# Shaping a helical minibinder for a CATRA-associated small protein

The starting design is a 91-residue minibinder with three helices, and it has no well-defined position on its target, a CATRA-Associated Small Protein domain-containing protein from Saccharothrix sp. NRRL B-16348. All structures and binding outcomes here come from computer models of the complex, not from measurement.

Target sequence: MVTADRIDAELIEDARAVLDDIVSWKLVPPRWDVVAAFLRNLLAALDTDDAEGFRDAVLELELTGPARYTRVGHAEATVTSARDDVLELVGAVVDGLDVDRSLSEDTAEGHD

Starting binder: MSEEEETIEMLRRLLKELKEKLDEIYEEVKEEGGEMDEEEIEEIFDTLLALAFIVRFFKKQVENFDDEELKELIEEAKEKIREIIRILRRQ

This is the structural model for those sequences.
């Protein structure tokens, strides 16, 4: 029996971690299509406050990325960085996650 | 003979086979995870990605039916994948 499931701070933290990682991923182009689909699922789950769907999408994204950074010897560039449409989806999710942010964005602390 | 019942039974068998595969991977990772080299870990992640694709495909099919056992099998598969990832990321 399930009581109330909500997107809690732990899920948000997991999502932020994978979203930050995506920027540095190197994947073959078809894998970027998979990433985009999972990001759409993540955004939809965030929009509907669907904790199970959110957790599923985070898991799927974590599996889509590389286990570690690897450099493939042949072709050197068989992989690519994230396409613009993927980066737009990342931004949309990050914006949604920042809904709780307070007044202070960052200005003072992260810089010095 | 109902085509829906045939489809449900097929989904159940496939999901049980998928769970057995995940259990095998889990046991291997739990016992040997600290000894795995980078190639072995990468192969496991590739396998898990393929299995996650299959789980997503099955989840869409299961949503067409009102069957609690199928829903439970989907959730169990996802949970096992999460457990495997947790072990591998702690390495």
């Amino acid at each position: 029996m399930v009581t109330a499931d909500r997107i809690d701070a732990e899920l948000i933290e997991d999502a932020r971690a994978v979203l930050d990682d995506i920027v540095s991923w190197k994947l073959v182009p078809p894998r970027w299509d998979v990433v985009a689909a999972f990001l759409r699922n993540l955004l939809a789950a965030l929009d509907t406050d669907d904790a199970e769907g959110f957790r599923d999408a985070v898991l799927e994204l974590e599996l889509t990325g590389p286990a570690r950074y690897t450099r493939v010897g042949h072709a050197e560039a068989t992989v690519t960085s994230a396409r613009d449409d993927v980066l737009e989806l990342v931004g949309a999710v990050v914006d949604g996650l920042d809904v709780d942010r307070s007044l202070s964005e960052d200005t003072a602390e992260g810089h010095d | 003979m109902s085509e829906e019942e045939e489809t449900i039974e097929m989904l159940r068998r496939l999901l049980k086979e998928l769970k057995e595969k995940l259990d095998e991977i889990y046991e291997e990772v739990k016992e040997e995870g600290g000894e795995m080299d980078e190639e072995e870990i990468e192969e496991i992640f590739d396998t898990l990605l393929a299995l996650a694709f299959i789980v997503r495909f099955f989840k869409k099919q299961v949503e067409n039916f009102d069957d609690e056992e199928l829903k439970e099998l989907i959730e169990e598969a996802k949970e096992k994948i999460r457990e495997i990832i947790r072990i591998l990321r702690r390495q």

Each mutant is made from the baseline, the best design so far, and compared with it. Every swap is in the binder.

## Positions along helices 2 and 3

R82Y replaces Arg82 on helix 3, which has no assignable partner while the binder is unplaced. The swap is predicted to be affinity-neutral. The position of the binder stays uncertain, and the baseline stands.

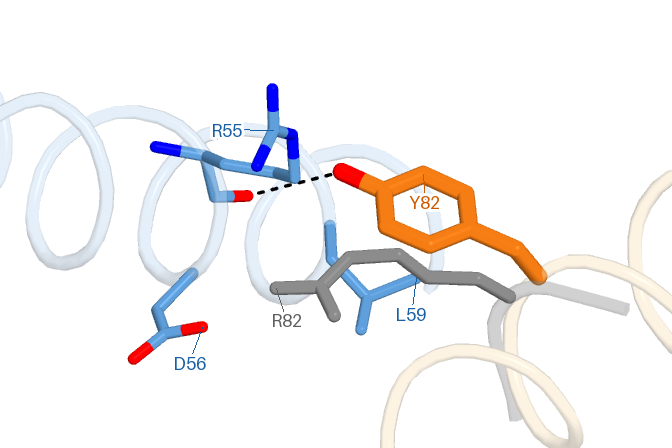
R82Y beside target Arg55, Asp56 and Leu59, with the old side chain gray, the new one orange and target residues blue. In every panel, a dashed line is a polar contact in that particular model; the discussion ignores those that don't recur across predictions.

E42R and R56P alter two helix 2 residues, again without known partners. The predicted verdict is detrimental. No clear pose emerges; proline may disrupt the helix, but its effect cannot be separated from the charge reversal.

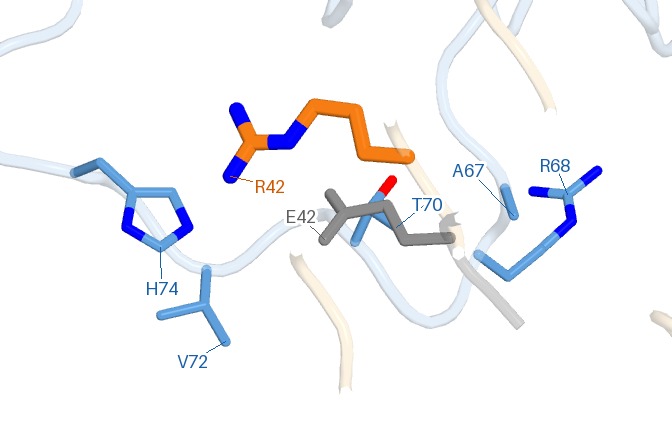
E42R near target Ala67, Arg68 and Thr70.

E38K reverses another charge on helix 2, while F53Y adds a hydroxyl to a ring. The pair is expected to leave affinity about the same. With the binder still unplaced, neither is kept.

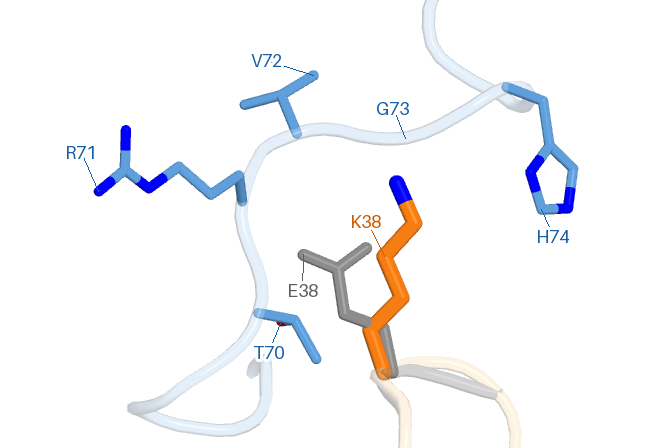
E38K near target Thr70, Arg71 and Val72, with the old binder overlaid on the new pose.

L48F and K59G enlarge one helix 2 side chain and remove another. Together they are predicted to reduce affinity. There are no reliable contacts to explain this, although glycine generally destabilizes helices.

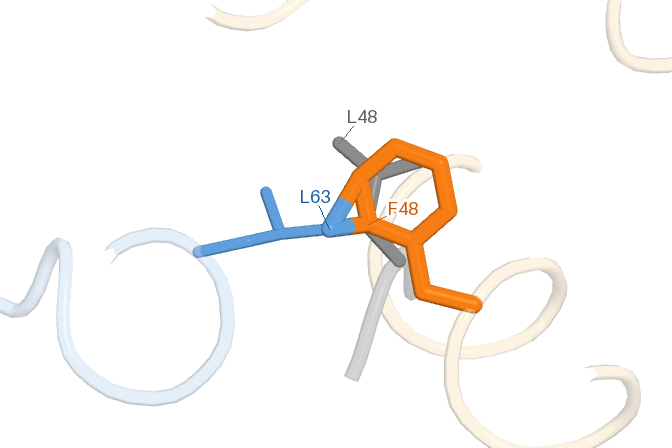
L48F beside target Leu63, with the old binder overlaid on the new pose.

K59S shortens the same lysine to serine. The modelled effect is inconsequential and the pose remains unsettled, suggesting that Lys59 contributes little.

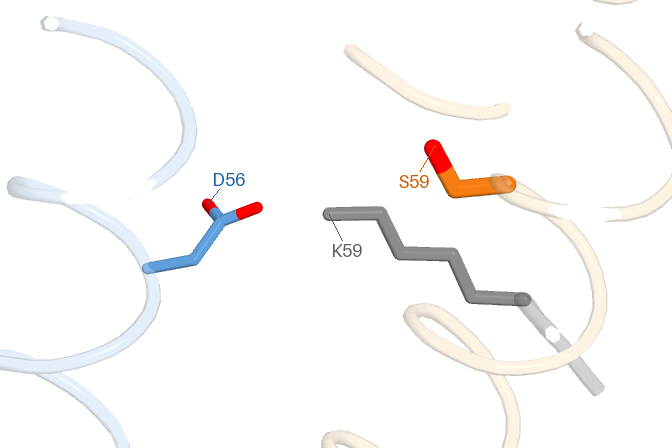
K59S beside target Asp56.

K59R keeps the charge at that position but changes the group carrying it. The mutation boosts predicted affinity and becomes the baseline. The binder now adopts a definite pose, with Arg59 lying against target Glu52 and forming a salt bridge to target Asp56. Arginine's reach and broad guanidinium group probably engage this acidic patch better than lysine's amine.

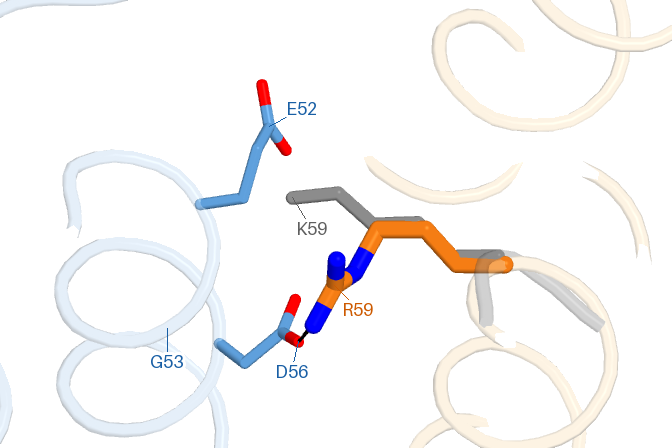
K59R among target Glu52, Gly53 and Asp56, with the old binder overlaid on the new pose.

## Helix 2 and the target's Leu63 and Ala67

F45W and L48Y enlarge Phe45, which touches target Leu63 and Ala67, and Leu48, which also meets Leu63. The mutant is predicted to bind much more weakly. The defined pose disappears, perhaps through crowding, though either swap could be responsible.

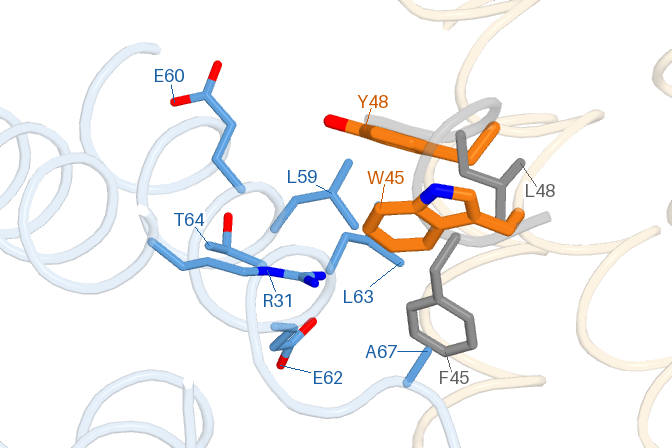
F45W and L48Y around target Leu63, Thr64 and Ala67.

F45N makes that same phenylalanine small and polar, while K78Q neutralizes a helix 3 lysine paired with target Glu52 and Asp56. The computed verdict is strongly detrimental. The binder again loses its place, plausibly because nonpolar contact and charge pairing are removed together.

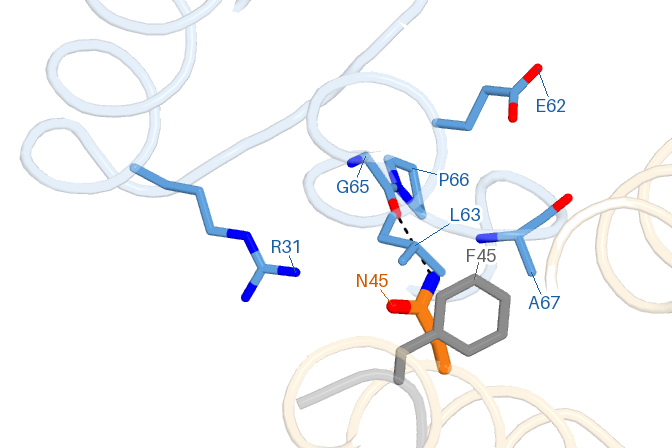
F45N near target Leu63, Pro66 and Ala67.

I41V trims Ile41, which rests on target Ala67 and Arg68, and F53Y modifies the ring against target Phe38. The pair is expected to spare affinity. Val41 only grazes its partners while Tyr53 still meets Phe38, suggesting some tolerance at these positions. Neither swap is retained.

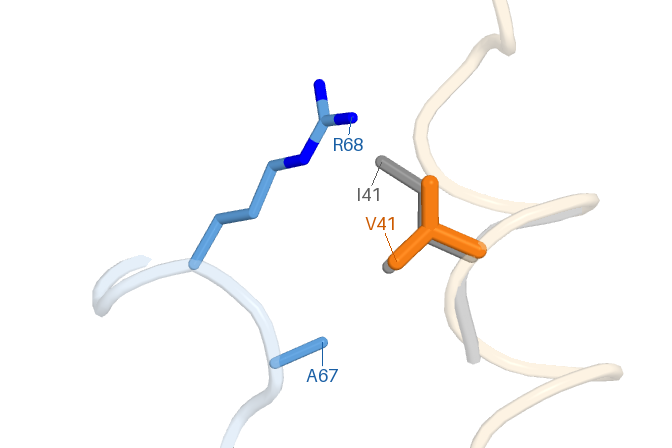
I41V beside target Ala67 and Arg68.

## The target's acidic patch

R59N replaces the arginine that contacts target Glu52 and Asp56. This is predicted to be an affinity-reducing change. The pose becomes uncertain, probably because short, neutral asparagine cannot supply the salt bridge. Arg59 stays.

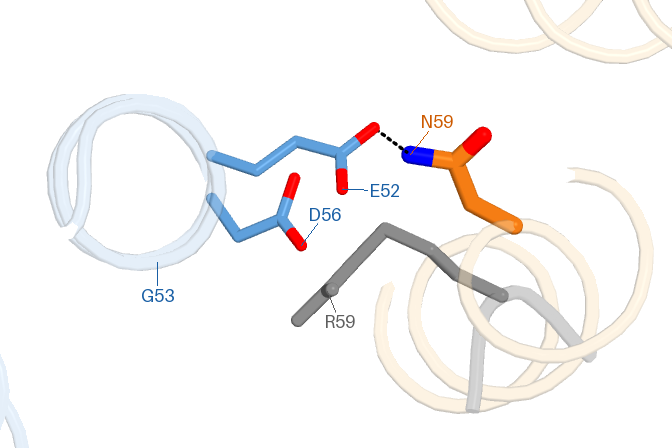
R59N near target Glu52, Gly53 and Asp56.

K78R changes the lysine paired with those same two acids. The predicted benefit is large, and this mutant becomes the baseline. Arg78 keeps both salt bridges, hydrogen-bonds to the backbone of target Glu52, and lies against target Arg55 and Leu59. Elsewhere, binder Glu75 gains a salt bridge to Arg55, while binder Arg56 loses one to target Asp56. The added bonding and packing apparently outweigh that loss and the like charge of nearby Arg55.

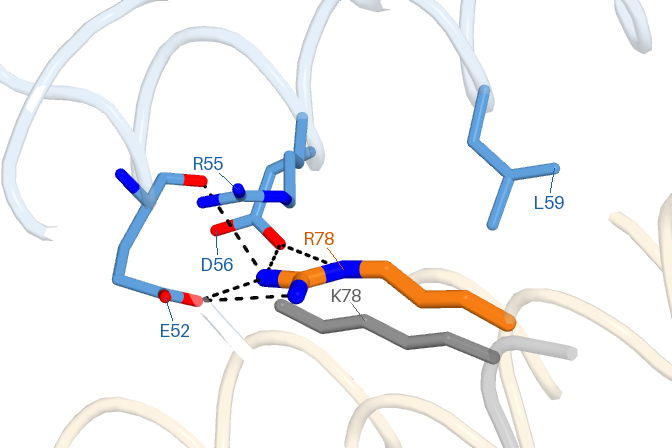
K78R among target Glu52, Arg55, Asp56 and Leu59.

## Around the target's Leu59, Glu62 and Leu63

L48K puts a charge in place of the leucine touching target Leu63. The mutation severely compromises predicted affinity. No dependable pose remains, probably because lysine is costly to bury against a hydrocarbon surface.

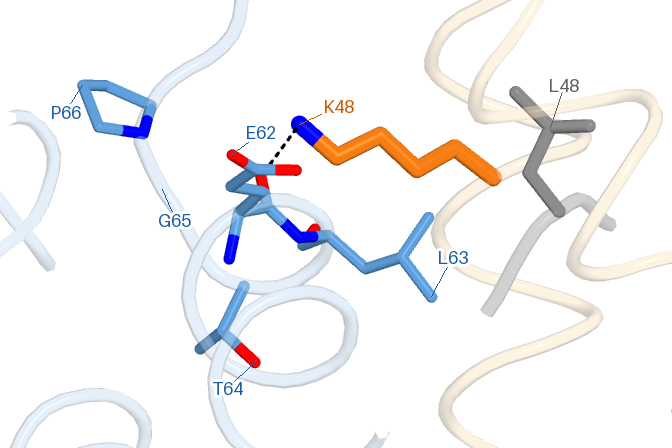
L48K near target Glu62, Leu63 and Thr64.

R82K and R89K alter two helix 3 arginines. Arg82 pairs with target Asp14 and Glu62, and Arg89 hydrogen-bonds to the backbone of target Glu62 and Pro66. The mutant is expected to lose affinity. Lys82 retains only the Asp14 bridge, and Lys89 merely brushes the target. Charge alone seems insufficient, although the two losses cannot be weighed separately.

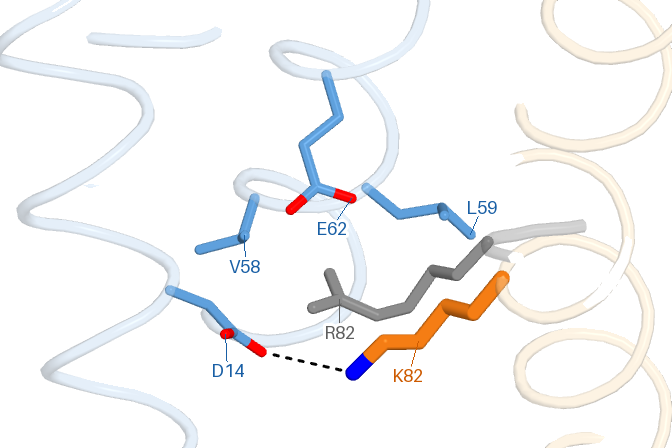
R82K among target Asp14, Val58, Leu59 and Glu62.

A52R replaces a small helix 2 residue that sits against target Leu59. The modelled effect is highly detrimental. The binder no longer settles in place, suggesting that there is too little room here for arginine, even with acids nearby.

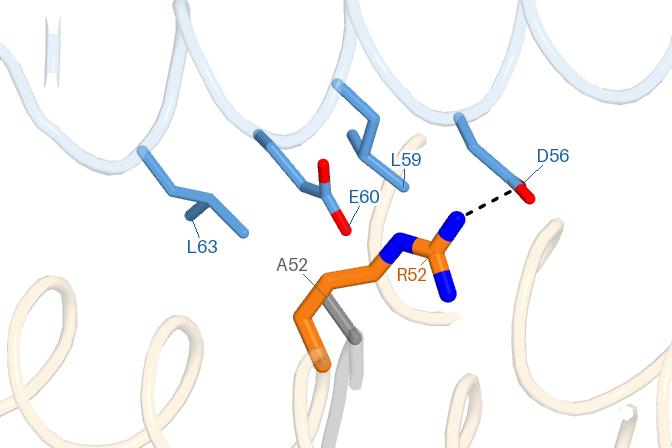
A52R among target Asp56, Leu59, Glu60 and Leu63.

F45L and I85M exchange nonpolar residues: Phe45 touches target Leu63 and Ala67, and Ile85 on helix 3 touches Leu63. The pair boosts predicted affinity, and both swaps enter the baseline. Leu45 keeps only Ala67, while Met85 spans target Glu62 and Leu63. Binder Ile41 also gains contact with Ala67, and binder Arg89 bonds to the backbone of target Gly65. A smaller residue and a more flexible one may together allow a closer fit.

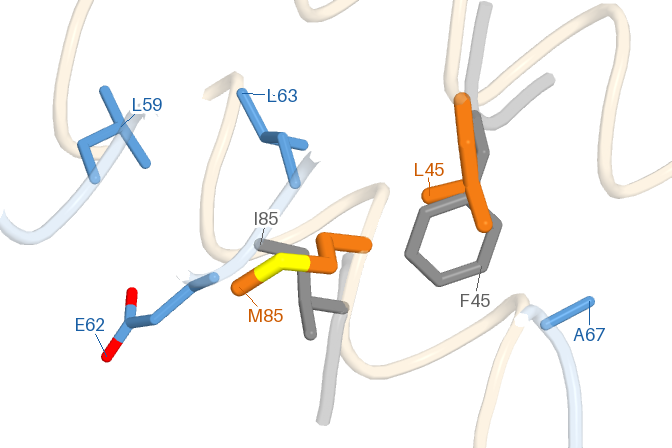
F45L and I85M around target Leu59, Glu62, Leu63 and Ala67.

A52Y enlarges the alanine, now only lightly touching target Leu59, Glu60 and Leu63. R82N accompanies it, replacing an arginine that rests on Leu59 and pairs with target Glu62. Predicted affinity falls sharply. The pose is lost, which fits crowding at position 52, removal of the salt bridge, or both.

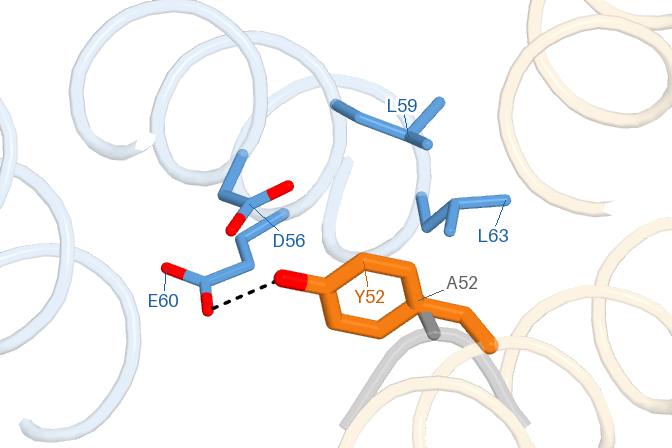
A52Y among target Asp56, Leu59, Glu60 and Leu63.

## Helix 2 and the target's Phe38, Glu60 and Leu63

E4K changes a helix 1 residue with no persistent target contact, and F53M replaces the ring lying on target Phe38 and Glu60. The computed verdict is beneficial, and both are carried forward. Lys4 still has no regular partner and Met53 touches the same residues, so the contacts do not explain the gain. Methionine may fit better, or the charge reversal may act indirectly.

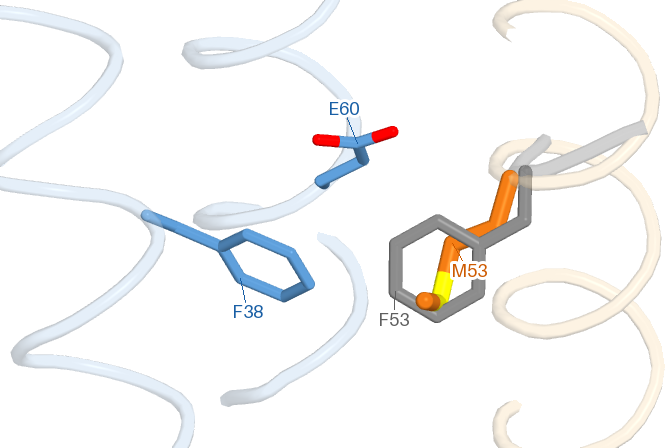
F53M beside target Phe38 and Glu60.

L48F, this time alone, replaces the leucine against target Leu63. The mutation compromises predicted affinity and is dropped. Phe48 still reaches Leu63, so the cost probably lies in the shape of the rigid ring.

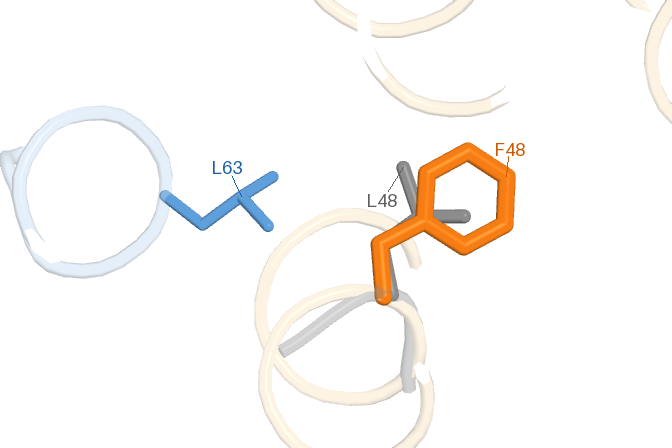
L48F against target Leu63.

R56I replaces an arginine that lies along target Asp56 and Glu60 and forms a salt bridge with the latter. The change is predicted to reduce affinity. Ile56 touches both acids but cannot pair with their charges, the likely cause. Binder Arg59 gains packing against Asp56, but binder Met53 loses Glu60 and binder Arg78 loses target Leu59. Arg56 stays.

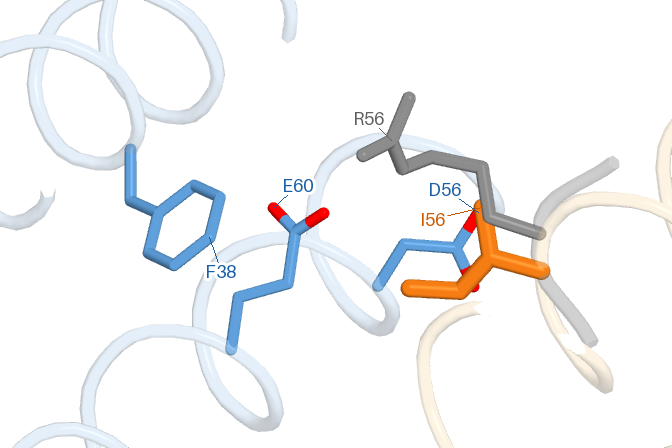
R56I near target Phe38, Asp56 and Glu60.

## The whole interface

The best design carries E4K, F45L, F53M, K59R, K78R and I85M. It has a well-defined modelled interface and is predicted to bind far better than the start.

Final binder: MSEKEETIEMLRRLLKELKEKLDEIYEEVKEEGGEMDEEEIEEILDTLLALAMIVRFFRKQVENFDDEELKELIEEAREKIREIMRILRRQ

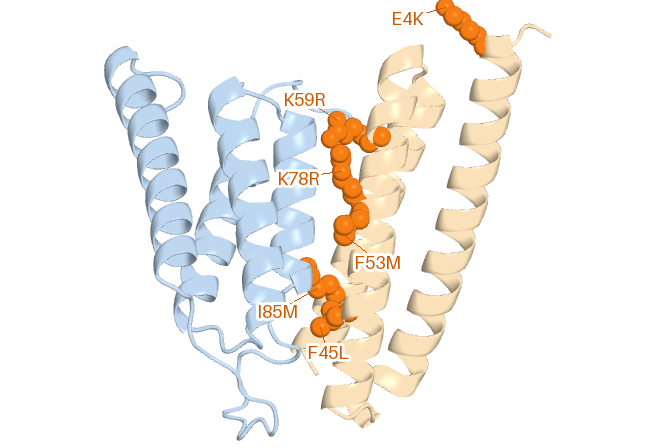
The final complex, with the target pale blue, the binder pale orange and side chains that differ from the start as orange spheres.

The predictions favor a compact nonpolar center bordered by arginines. Binder Leu48, Leu49, Ala52, Ile81 and Met85 cover the target's helical patch at Leu59 and Leu63. Binder Leu49 and Met53 meet target Phe38, and binder Leu45 meets the target's loop at Ala67. Position 48 does best with leucine and position 52 with small alanine. The methionines and Leu45 are supported only as members of paired swaps.

Around this center, the target's acids call for long basic side chains. Binder Arg59 and Arg78 engage target Glu52 and Asp56, and each outperforms lysine in a single swap. Binder Arg56 pairs with target Glu60, Arg82 pairs with target Glu62, and Arg89 bonds to the target backbone at Glu62, Gly65 and Pro66. Binder Glu38 and Asp46 complement target Arg71 and Arg31, though neither is tested alone.

The models argue against a charge or an aromatic ring at position 48, bulk at position 52, and shorter or neutral replacements for the arginines that face the target's acids.